Researcher: The target is streptogramin A acetyltransferase from Bacteroidota.

Target sequence: MKLLIREFYRNMKMFFYRAYYRLDNVDKTFYMGGKSLISRDLVAEEYVYIGPNCTIYAGVKIGKYTMFAPEVKVIGDDHNYDQPGLPIIFSGRPEQKETIIGRDVWVGYGAIVTKGITIGDGAIIAANSVVTKDVEPYSIVGGVPAKFIKFRFNAEEIKIHQEMLNKNHRELNLGTKNLTK

Starting nanobody, numbered sequentially along the chain: QVQLVESGGGSVQAGGSLRLSCAASGNTSSIKAMGWFRQAPGKEREGVAALHPETGLTYYADSVKGRFTVSLDNAKNTVYLQMNSLKPEDTALYYCAARSSGGIGRPLNPEYWDYWGQGTQVTVSA

Modelled complex:
């Protein structure tokens, strides 16, 4: 009874959130833990979770199983800054690049990801980190600016995990569909 | 401190093969990745192939995929580059490189690599 009521509440919440944010390119399993600032063009695969108070600018794609803790920011729209004689406000903007966040990525509380980078499958971004460069698959990174800490898995473990990522989620014994942590 | 010594360069006709070797010495336990870069006359140094021993992940430039293979002999602390189906465009000075960190930046960007060999010349004639 309590689990069924919780699932109904979650489904109703996400119905309103998808309508309000006009999220036409997210999987039906996409879940938001609360209000966030999210661009309408967000592409999110199955079982993506976005915590409350996140900011997600345009041009972002998120792979399946990826989790954002609260207060994560994927931001950009920088101005040109290298034109002598022009103040930044009049310098225009560089060409926009797509931001790609892989599958089963964990982006920690309050982390900032600058637009136009790729975060590889299985990466972990430590809390309050500022990620300004691409992140290789299965890397744990942190700090301001973010630096490498360690790999999440060794070679054999990566093979197992990649095989899991390549399967349909229905083939996995994951227990519950609840993505909140 | 890590020292890198390349060998195996030379001249070959188009369609031929070469195998480059790079032996690492010194504080080799600190190495997180090894790789190969090249620089043709008048061009910037570019990444060719990289290997992360801990994860087994490999990376290749699009121009060499399917033709070049990077591999590692842990017992000898030696990385290899097997170059097959060589083209005149592959003519360059080839550098072995190593890095003590992983995970940040594009894998084949020279900016993120800490240690460099002196290079070995590869010349591919038409």
């Amino acid at each position: 009874m309590k689990l069924l009521i919780r699932e109904f509440y979650r489904n109703m919440k996400m119905f309103f959130y998808r309508a309000y944010y006009r999220l036409d390119n997210v999987d039906k399993t996409f879940y938001m833990g609360g209000k966030s600032l999210i661009s309408r063009d967000l592409v999110a695969e199955e079982y993506v979770y976005i915590g409350p108070n996140c900011t997600i600018y345009a041009g972002v794609k998120i792979g399946k199983y990826t989790m954002f803790a609260p207060e994560v920011k994927v931001i950009g729209d920088d101005h040109n800054y290298d034109q002598p004689g022009l103040p930044i406000i009049f310098s225009g903007r560089p060409e926009q690049k797509e931001t790609i966040i892989g599958r089963d990525v964990w982006v920690g509380y309050g982390a900032i990801v600058t637009k136009g980078i790729t975060i590889g499958d299985g990466a972990i971004i430590a809390a309050n980190s500022v990620v300004t460069k691409d992140v290789e698959p299965y890397s744990i990174v942190g700090g301001v600016p973010a630096k490498f800490i360690k790999f999440r898995f060794n070679a054999e473990e990566i093979k197992i995990h990649q095989e899991m990522l390549n399967k349909n989620h229905r083939e996995l014994n994951l227990g519950t569909k609840n993505l909140t942590k | 401190q890590v020292q890198l010594v390349e060998s195996g360069g030379g001249s070959v006709q188009a369609g031929g093969s070469l195998r480059l070797s790079c032996a690492a010495s010194g504080n080799t336990s600190s190495i997180k990745a090894m790789g190969w870069f090249r620089q043709a006359p008048g061009k910037e140094r570019e990444g060719v192939a990289a290997l992360h021993p801990e994860t087994g992940l490999t990376y290749y430039a699009d121009s060499v995929k399917g033709r070049f293979t990077v591999s590692l002999d842990n017992a000898k602390n030696t990385v290899y580059l097997q170059m097959n189906s060589l083209k005149p465009e592959d003519t360059a000075l080839y550098y072995c490189a190593a890095r003590s960190s992983g995970g940040i930046g594009r894998p084949l960007n020279p900016e993120y690599w800490d240690y460099w060999g002196q290079g070995t010349q590869v010349t591919v004639s038409a």

Modeller: All structures and binding effects here are computational predictions, not experimental measurements.

Researcher: Evaluate G56E+G102V in the nanobody: better binder, worse binder, or equivalent?

Modeller: A better binder, by prediction. Both glycines only graze the target. In CDR2, E56 now rests against target A155 and forms a salt bridge with K159. In CDR3, V102 lies against target F148 and F151, while the binder's I104 loses its F148 contact. Charge pairing and hydrophobic burial could each help, so neither swap gets sole credit. This becomes the parent sequence.

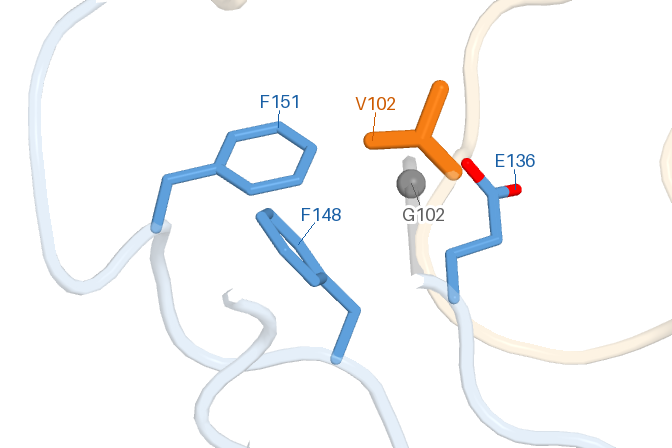
G102V beside target E136, F148 and F151, with the old side chain gray, the new one orange and target residues blue. These views use one predicted model apiece and draw its polar contacts as dashes; the text counts only contacts that most of the models share.

Researcher: Characterise the effect of G105P on binding.

Modeller: Very unfavourable in the prediction, with no reliable pose. G105 in CDR3 makes a backbone-to-backbone hydrogen bond with target D134. Proline lacks an amide hydrogen and restricts the backbone, either of which might disrupt that pairing. G105 stays.

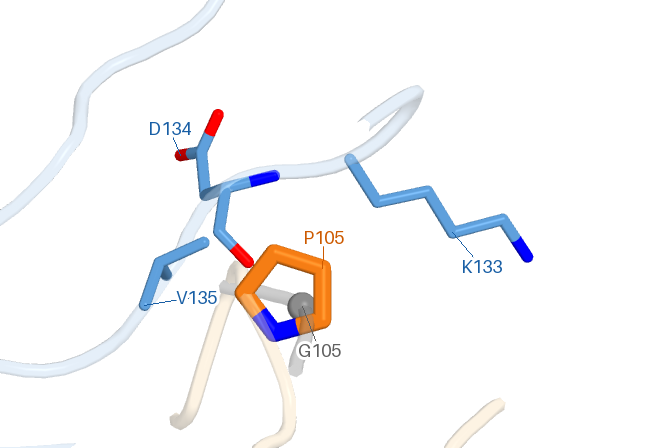
G105P laid onto the parent's pose, near target K133, D134 and V135.

Researcher: So if I introduce H52P+G103I, does binding go down?

Modeller: Yes, predicted binding drops sharply, and the nanobody cannot be placed confidently. H52 in CDR2 only brushes target E136 and F151, but G103 in CDR3 hydrogen-bonds through its backbone to E136 twice. Isoleucine may crowd that close approach, or proline may distort CDR2. Neither is kept.

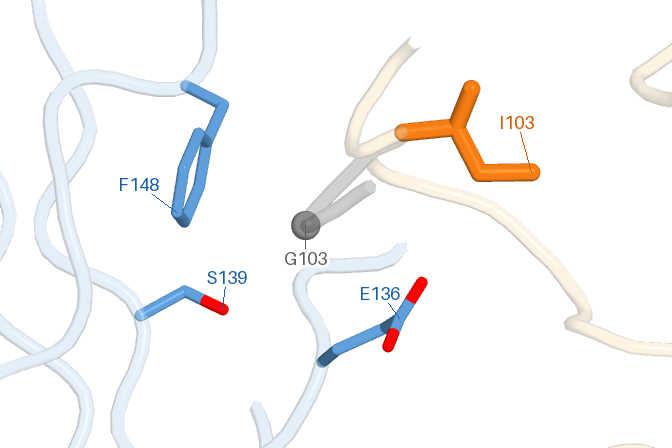
G103I laid onto the parent's pose, near target E136, S139 and F148.

Researcher: Might the T55S+R106N variant bind more poorly?

Modeller: No, predicted binding is similar. In CDR2, serine keeps threonine's contact with target F151 but loses I158. In CDR3, asparagine gives up arginine's salt bridge with target D134. Those contacts seem dispensable here, but the parent sequence stands.

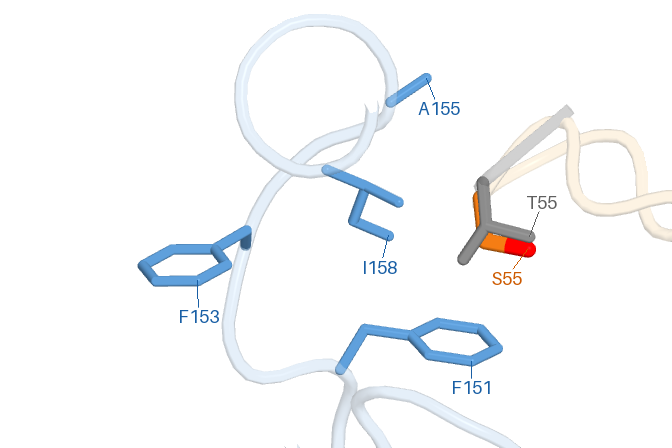
T55S near target F151, F153, A155 and I158.

Researcher: Characterise the binding outcome of Y112L.

Modeller: Improved predicted binding. Y112 in CDR3 leans on target K133, whereas leucine makes no lasting contact with the target. The contacts don't explain the gain. Y112L joins the parent sequence.

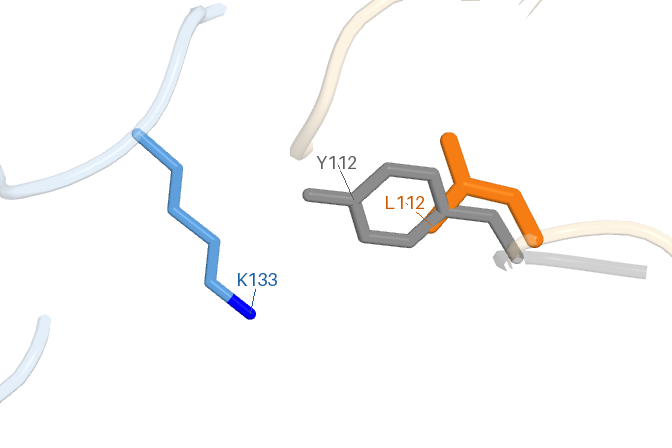
Y112L near target K133.

Researcher: Is L57K better, worse or equivalent?

Modeller: Predicted to be far worse, with no dependable binding mode. L57 in CDR2 sits against I158 on a target helix. Lysine brings charge to a hydrophobic contact, which is probably costly. Leucine stays.

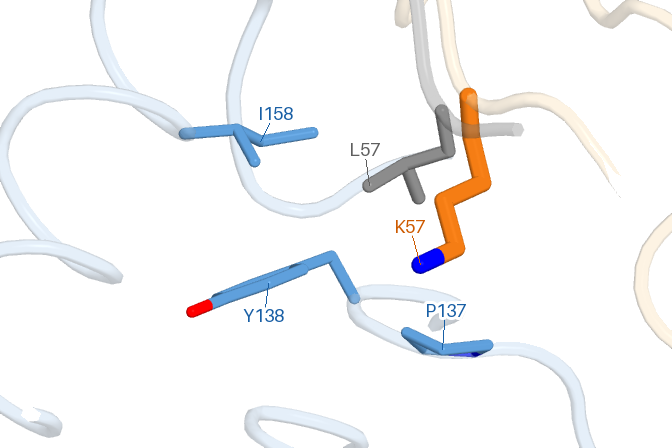
L57K laid onto the parent's pose, near target P137, Y138 and I158.

Researcher: What is the effect of H52N+N109D+W113Y?

Modeller: Favourable: predicted binding improves. In the current parent, H52 hydrogen-bonds to target E136, while N52 merely skims E136 and F151. CDR3 positions 109 and 113 have no consistent target contact before or after. The contacts offer no explanation, and the swaps cannot be separated. All three enter the parent sequence.

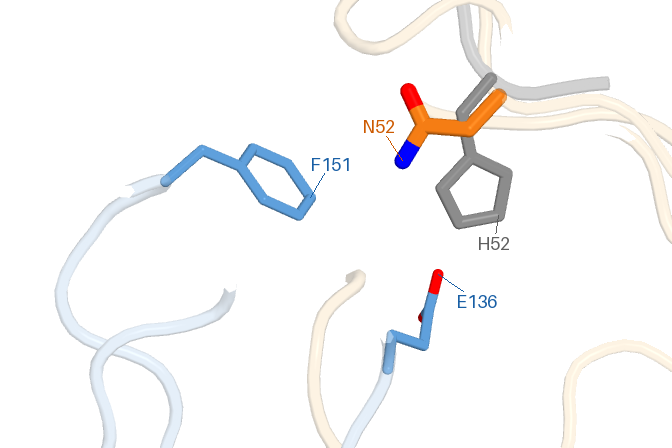
H52N near target E136 and F151.

Researcher: If I introduce T55N+L57F+I104V, does binding go down?

Modeller: Yes, it is predicted to drop. N55 keeps target F151 and hydrogen-bonds to the P137 backbone, but loses I158. F57 also leaves I158, keeping P137 and reaching Y138 and Q162. V104 retains isoleucine's contacts with target K133, V141 and K147 and adds F148.

Elsewhere, the binder's N52 gains a hydrogen bond to target E136, but its E56 loses the K159 salt bridge and its Y59 loses P137. The weakened hold on the helix bearing I158 and K159 may outweigh the additions. The parent sequence is unchanged.

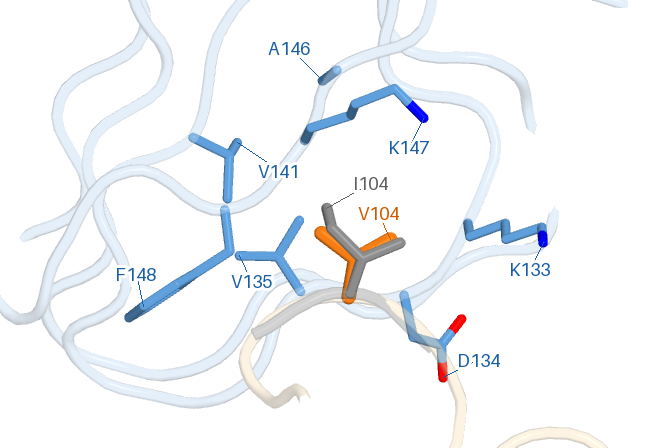
I104V among target K133, V141, K147 and F148.

Researcher: Might E54F be expected to bind more poorly?

Modeller: No, binding should be similar in the model. E54 in CDR2 already lies against target F151. Phenylalanine keeps that contact and adds N154, which suggests that this spot tolerates quite different chemistry without rewarding an aromatic ring. E54 stays.

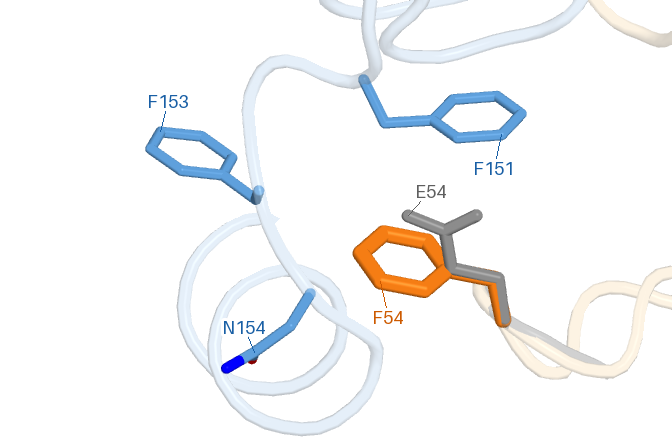
E54F near target F151, F153 and N154.

Researcher: Characterise the binding outcome of R99Q+I104V+R106K.

Modeller: Impaired predicted binding. Neutral glutamine loses the salt bridge from R99 in CDR3 to target E136. V104 again adds target F148, and K106 forms a salt bridge with target D134, which R106 only rests against in this parent. Losing the E136 charge pair is a plausible cause, though I104V appears in both this setback and an earlier one. None is carried forward.

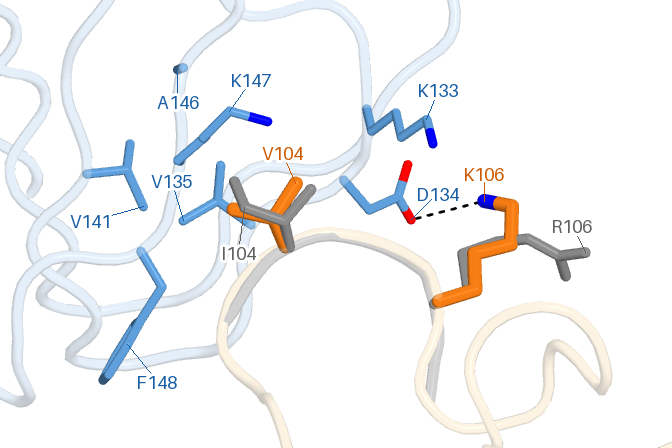
I104V and R106K near target K133, D134, V141, K147 and F148.

Researcher: Evaluate G105N: better, worse or equivalent?

Modeller: A much worse binder by prediction, without a trustworthy pose. Unlike proline, asparagine has an amide hydrogen in its backbone, so that alone cannot be what the pairing with target D134 needs. Glycine's small size or conformational freedom probably matters, and it stays.

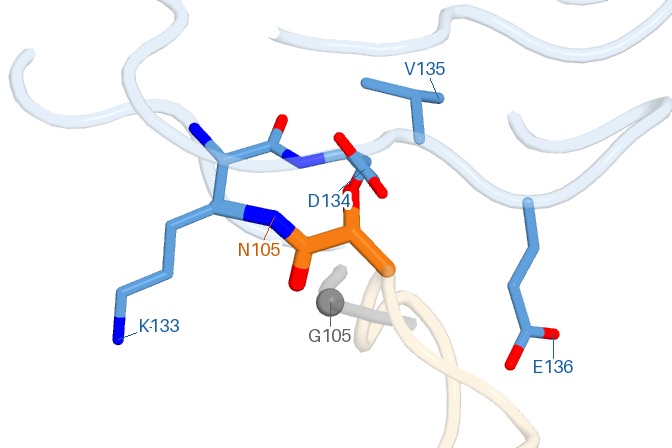
G105N near target K133, D134, V135 and E136.

Researcher: Characterise the effect of T55K+G105Q+R106H.

Modeller: Strongly unfavourable for predicted binding, and no convincing complex emerges. In the parent, T55 contacts target F151 and I158, while G105 and R106 engage target D134. Replacing G105 could be enough, judging by its single swaps, although lysine may also suit the hydrophobic patch poorly. The parent sequence holds.

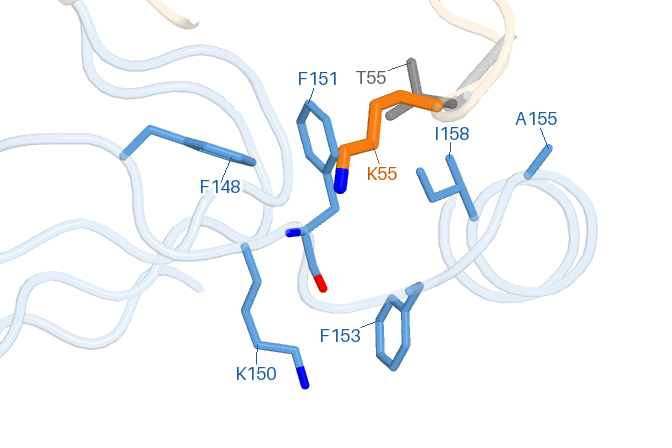
T55K laid onto the parent's pose, near target F151, A155 and I158.

Researcher: So with L57F+G105L, does binding go down?

Modeller: Yes, steeply in the prediction, leaving the pose uncertain. The swaps replace the leucine touching target P137 and I158 and the glycine bonded to target D134. An earlier variant containing L57F still docks, so G105L is the likelier cause. Neither is adopted.

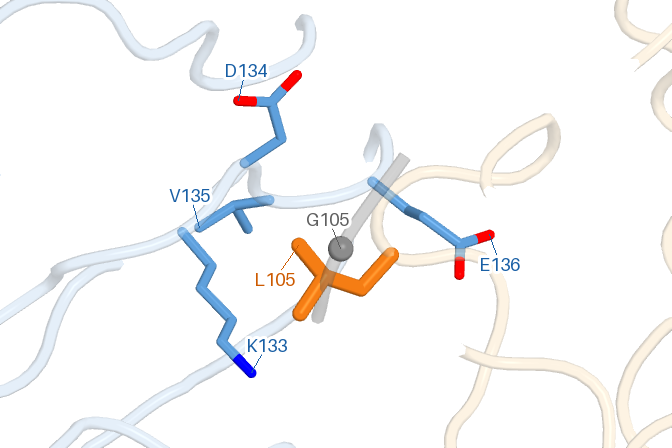
G105L laid onto the parent's pose, near target K133, D134, V135 and E136.

Researcher: Might N52Q+Y59R+G103Y bind more poorly?

Modeller: Yes, far poorer binding is expected, with no well-defined placement. N52 has little target contact to lose, but Y59 in CDR2 rests on target P137 and G103 holds E136. A bulky ring at 103 may obstruct those backbone hydrogen bonds, though the other swaps could contribute. The parent sequence remains.

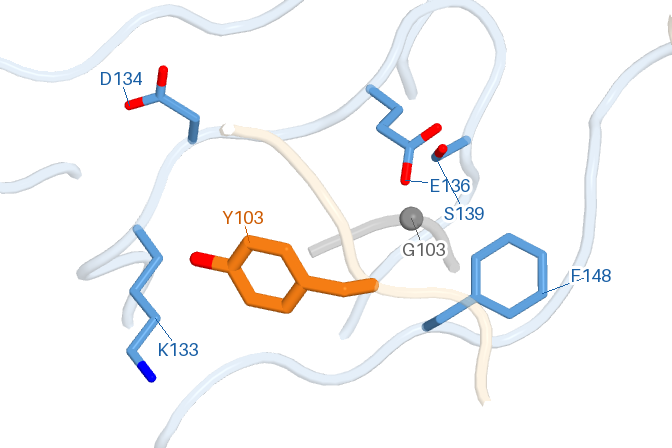
G103Y laid onto the parent's pose, near target D134, E136, S139 and F148.

Researcher: What is the binding outcome of N52V+R99K+I104G?

Modeller: Severely impaired predicted binding. V52 gains contact with target F151, and K99 preserves the salt bridge to E136. But G104 gives up isoleucine's packing against target K133, V141 and K147, only grazing K133 and D134. The binder's G103 and G105 also lose their backbone-to-backbone bonds with target E136 and D134. This suggests that I104 anchors the loop, although the swap is not isolated. None of these is kept.

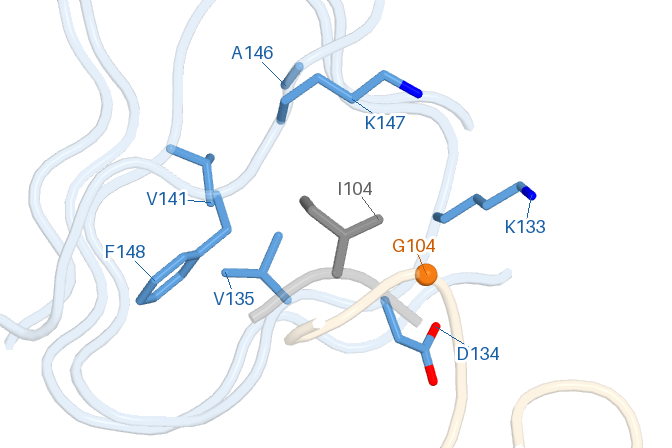
I104G among target K133, D134, V141 and K147.

Researcher: Evaluate V102F+I104H+P107K: better, worse or equivalent?

Modeller: Far worse, the model predicts, and it settles on no firm pose. Three CDR3 contacts are at stake: V102 with target F148 and F151, I104 with K133, V141 and K147, and P107 with E136. Extra bulk at 102, polarity at 104 or lost rigidity at 107 could each be responsible. The parent sequence is retained.

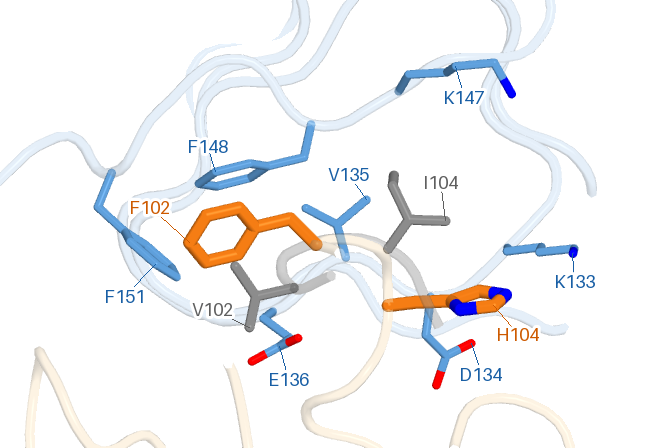
I104H and V102F laid onto the parent's pose, near target K133, K147, F148 and F151.

Researcher: Characterise the effect of G103L.

Modeller: Highly unfavourable for predicted binding, with no credible pose. This swap isolates position 103, and the result matches the variants carrying isoleucine or tyrosine there. A large side chain probably keeps the backbone from reaching target E136. Glycine stays.

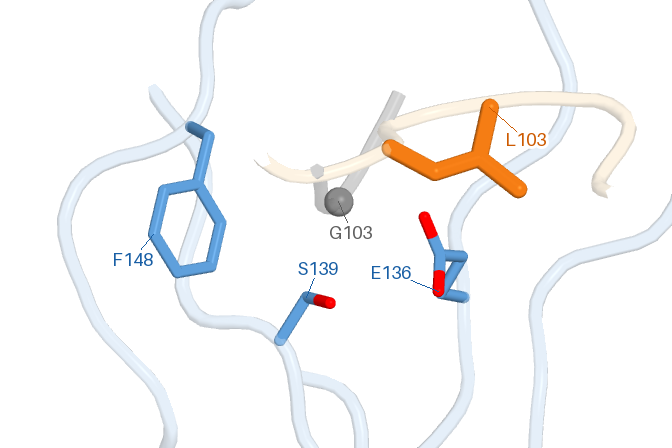
G103L laid onto the parent's pose, near target E136, S139 and F148.

Researcher: Which design is best overall?

Modeller: The one carrying H52N+G56E+G102V+N109D+Y112L+W113Y. It is predicted to bind far better than the starting nanobody, with a confidently modelled interface.

Final sequence: QVQLVESGGGSVQAGGSLRLSCAASGNTSSIKAMGWFRQAPGKEREGVAALNPETELTYYADSVKGRFTVSLDNAKNTVYLQMNSLKPEDTALYYCAARSSVGIGRPLDPELYDYWGQGTQVTVSA

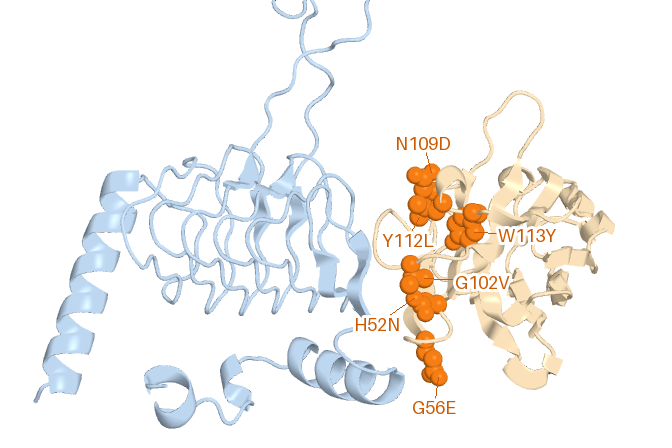
The whole final complex, with the target pale blue, the binder pale orange and side chains that differ from the start as orange spheres.

Researcher: What does this target want from a binder?

Modeller: The predictions favour a CDR3 whose backbone pairs with the target loop at D134 and E136. That means glycines at binder positions 103 and 105, with isoleucine between them reaching target K133, V141 and K147. The favoured design also has a compact hydrophobic valine at 102 against target F148 and F151, and R99 and P107 meeting target E136.

In CDR2, they favour leucine at 57 against target P137 and I158, with glutamate at 56 opposite K159 and Y59 on P137. Binder positions 54, 55 and 106 look more forgiving. Leucine is preferred to tyrosine at 112, for reasons the contacts don't reveal.

They argue against replacing either CDR3 glycine, 103 or 105, or putting lysine at 57. Less certainly, since the evidence comes from combined swaps, avoid shrinking I104 or removing the positive charge at 99.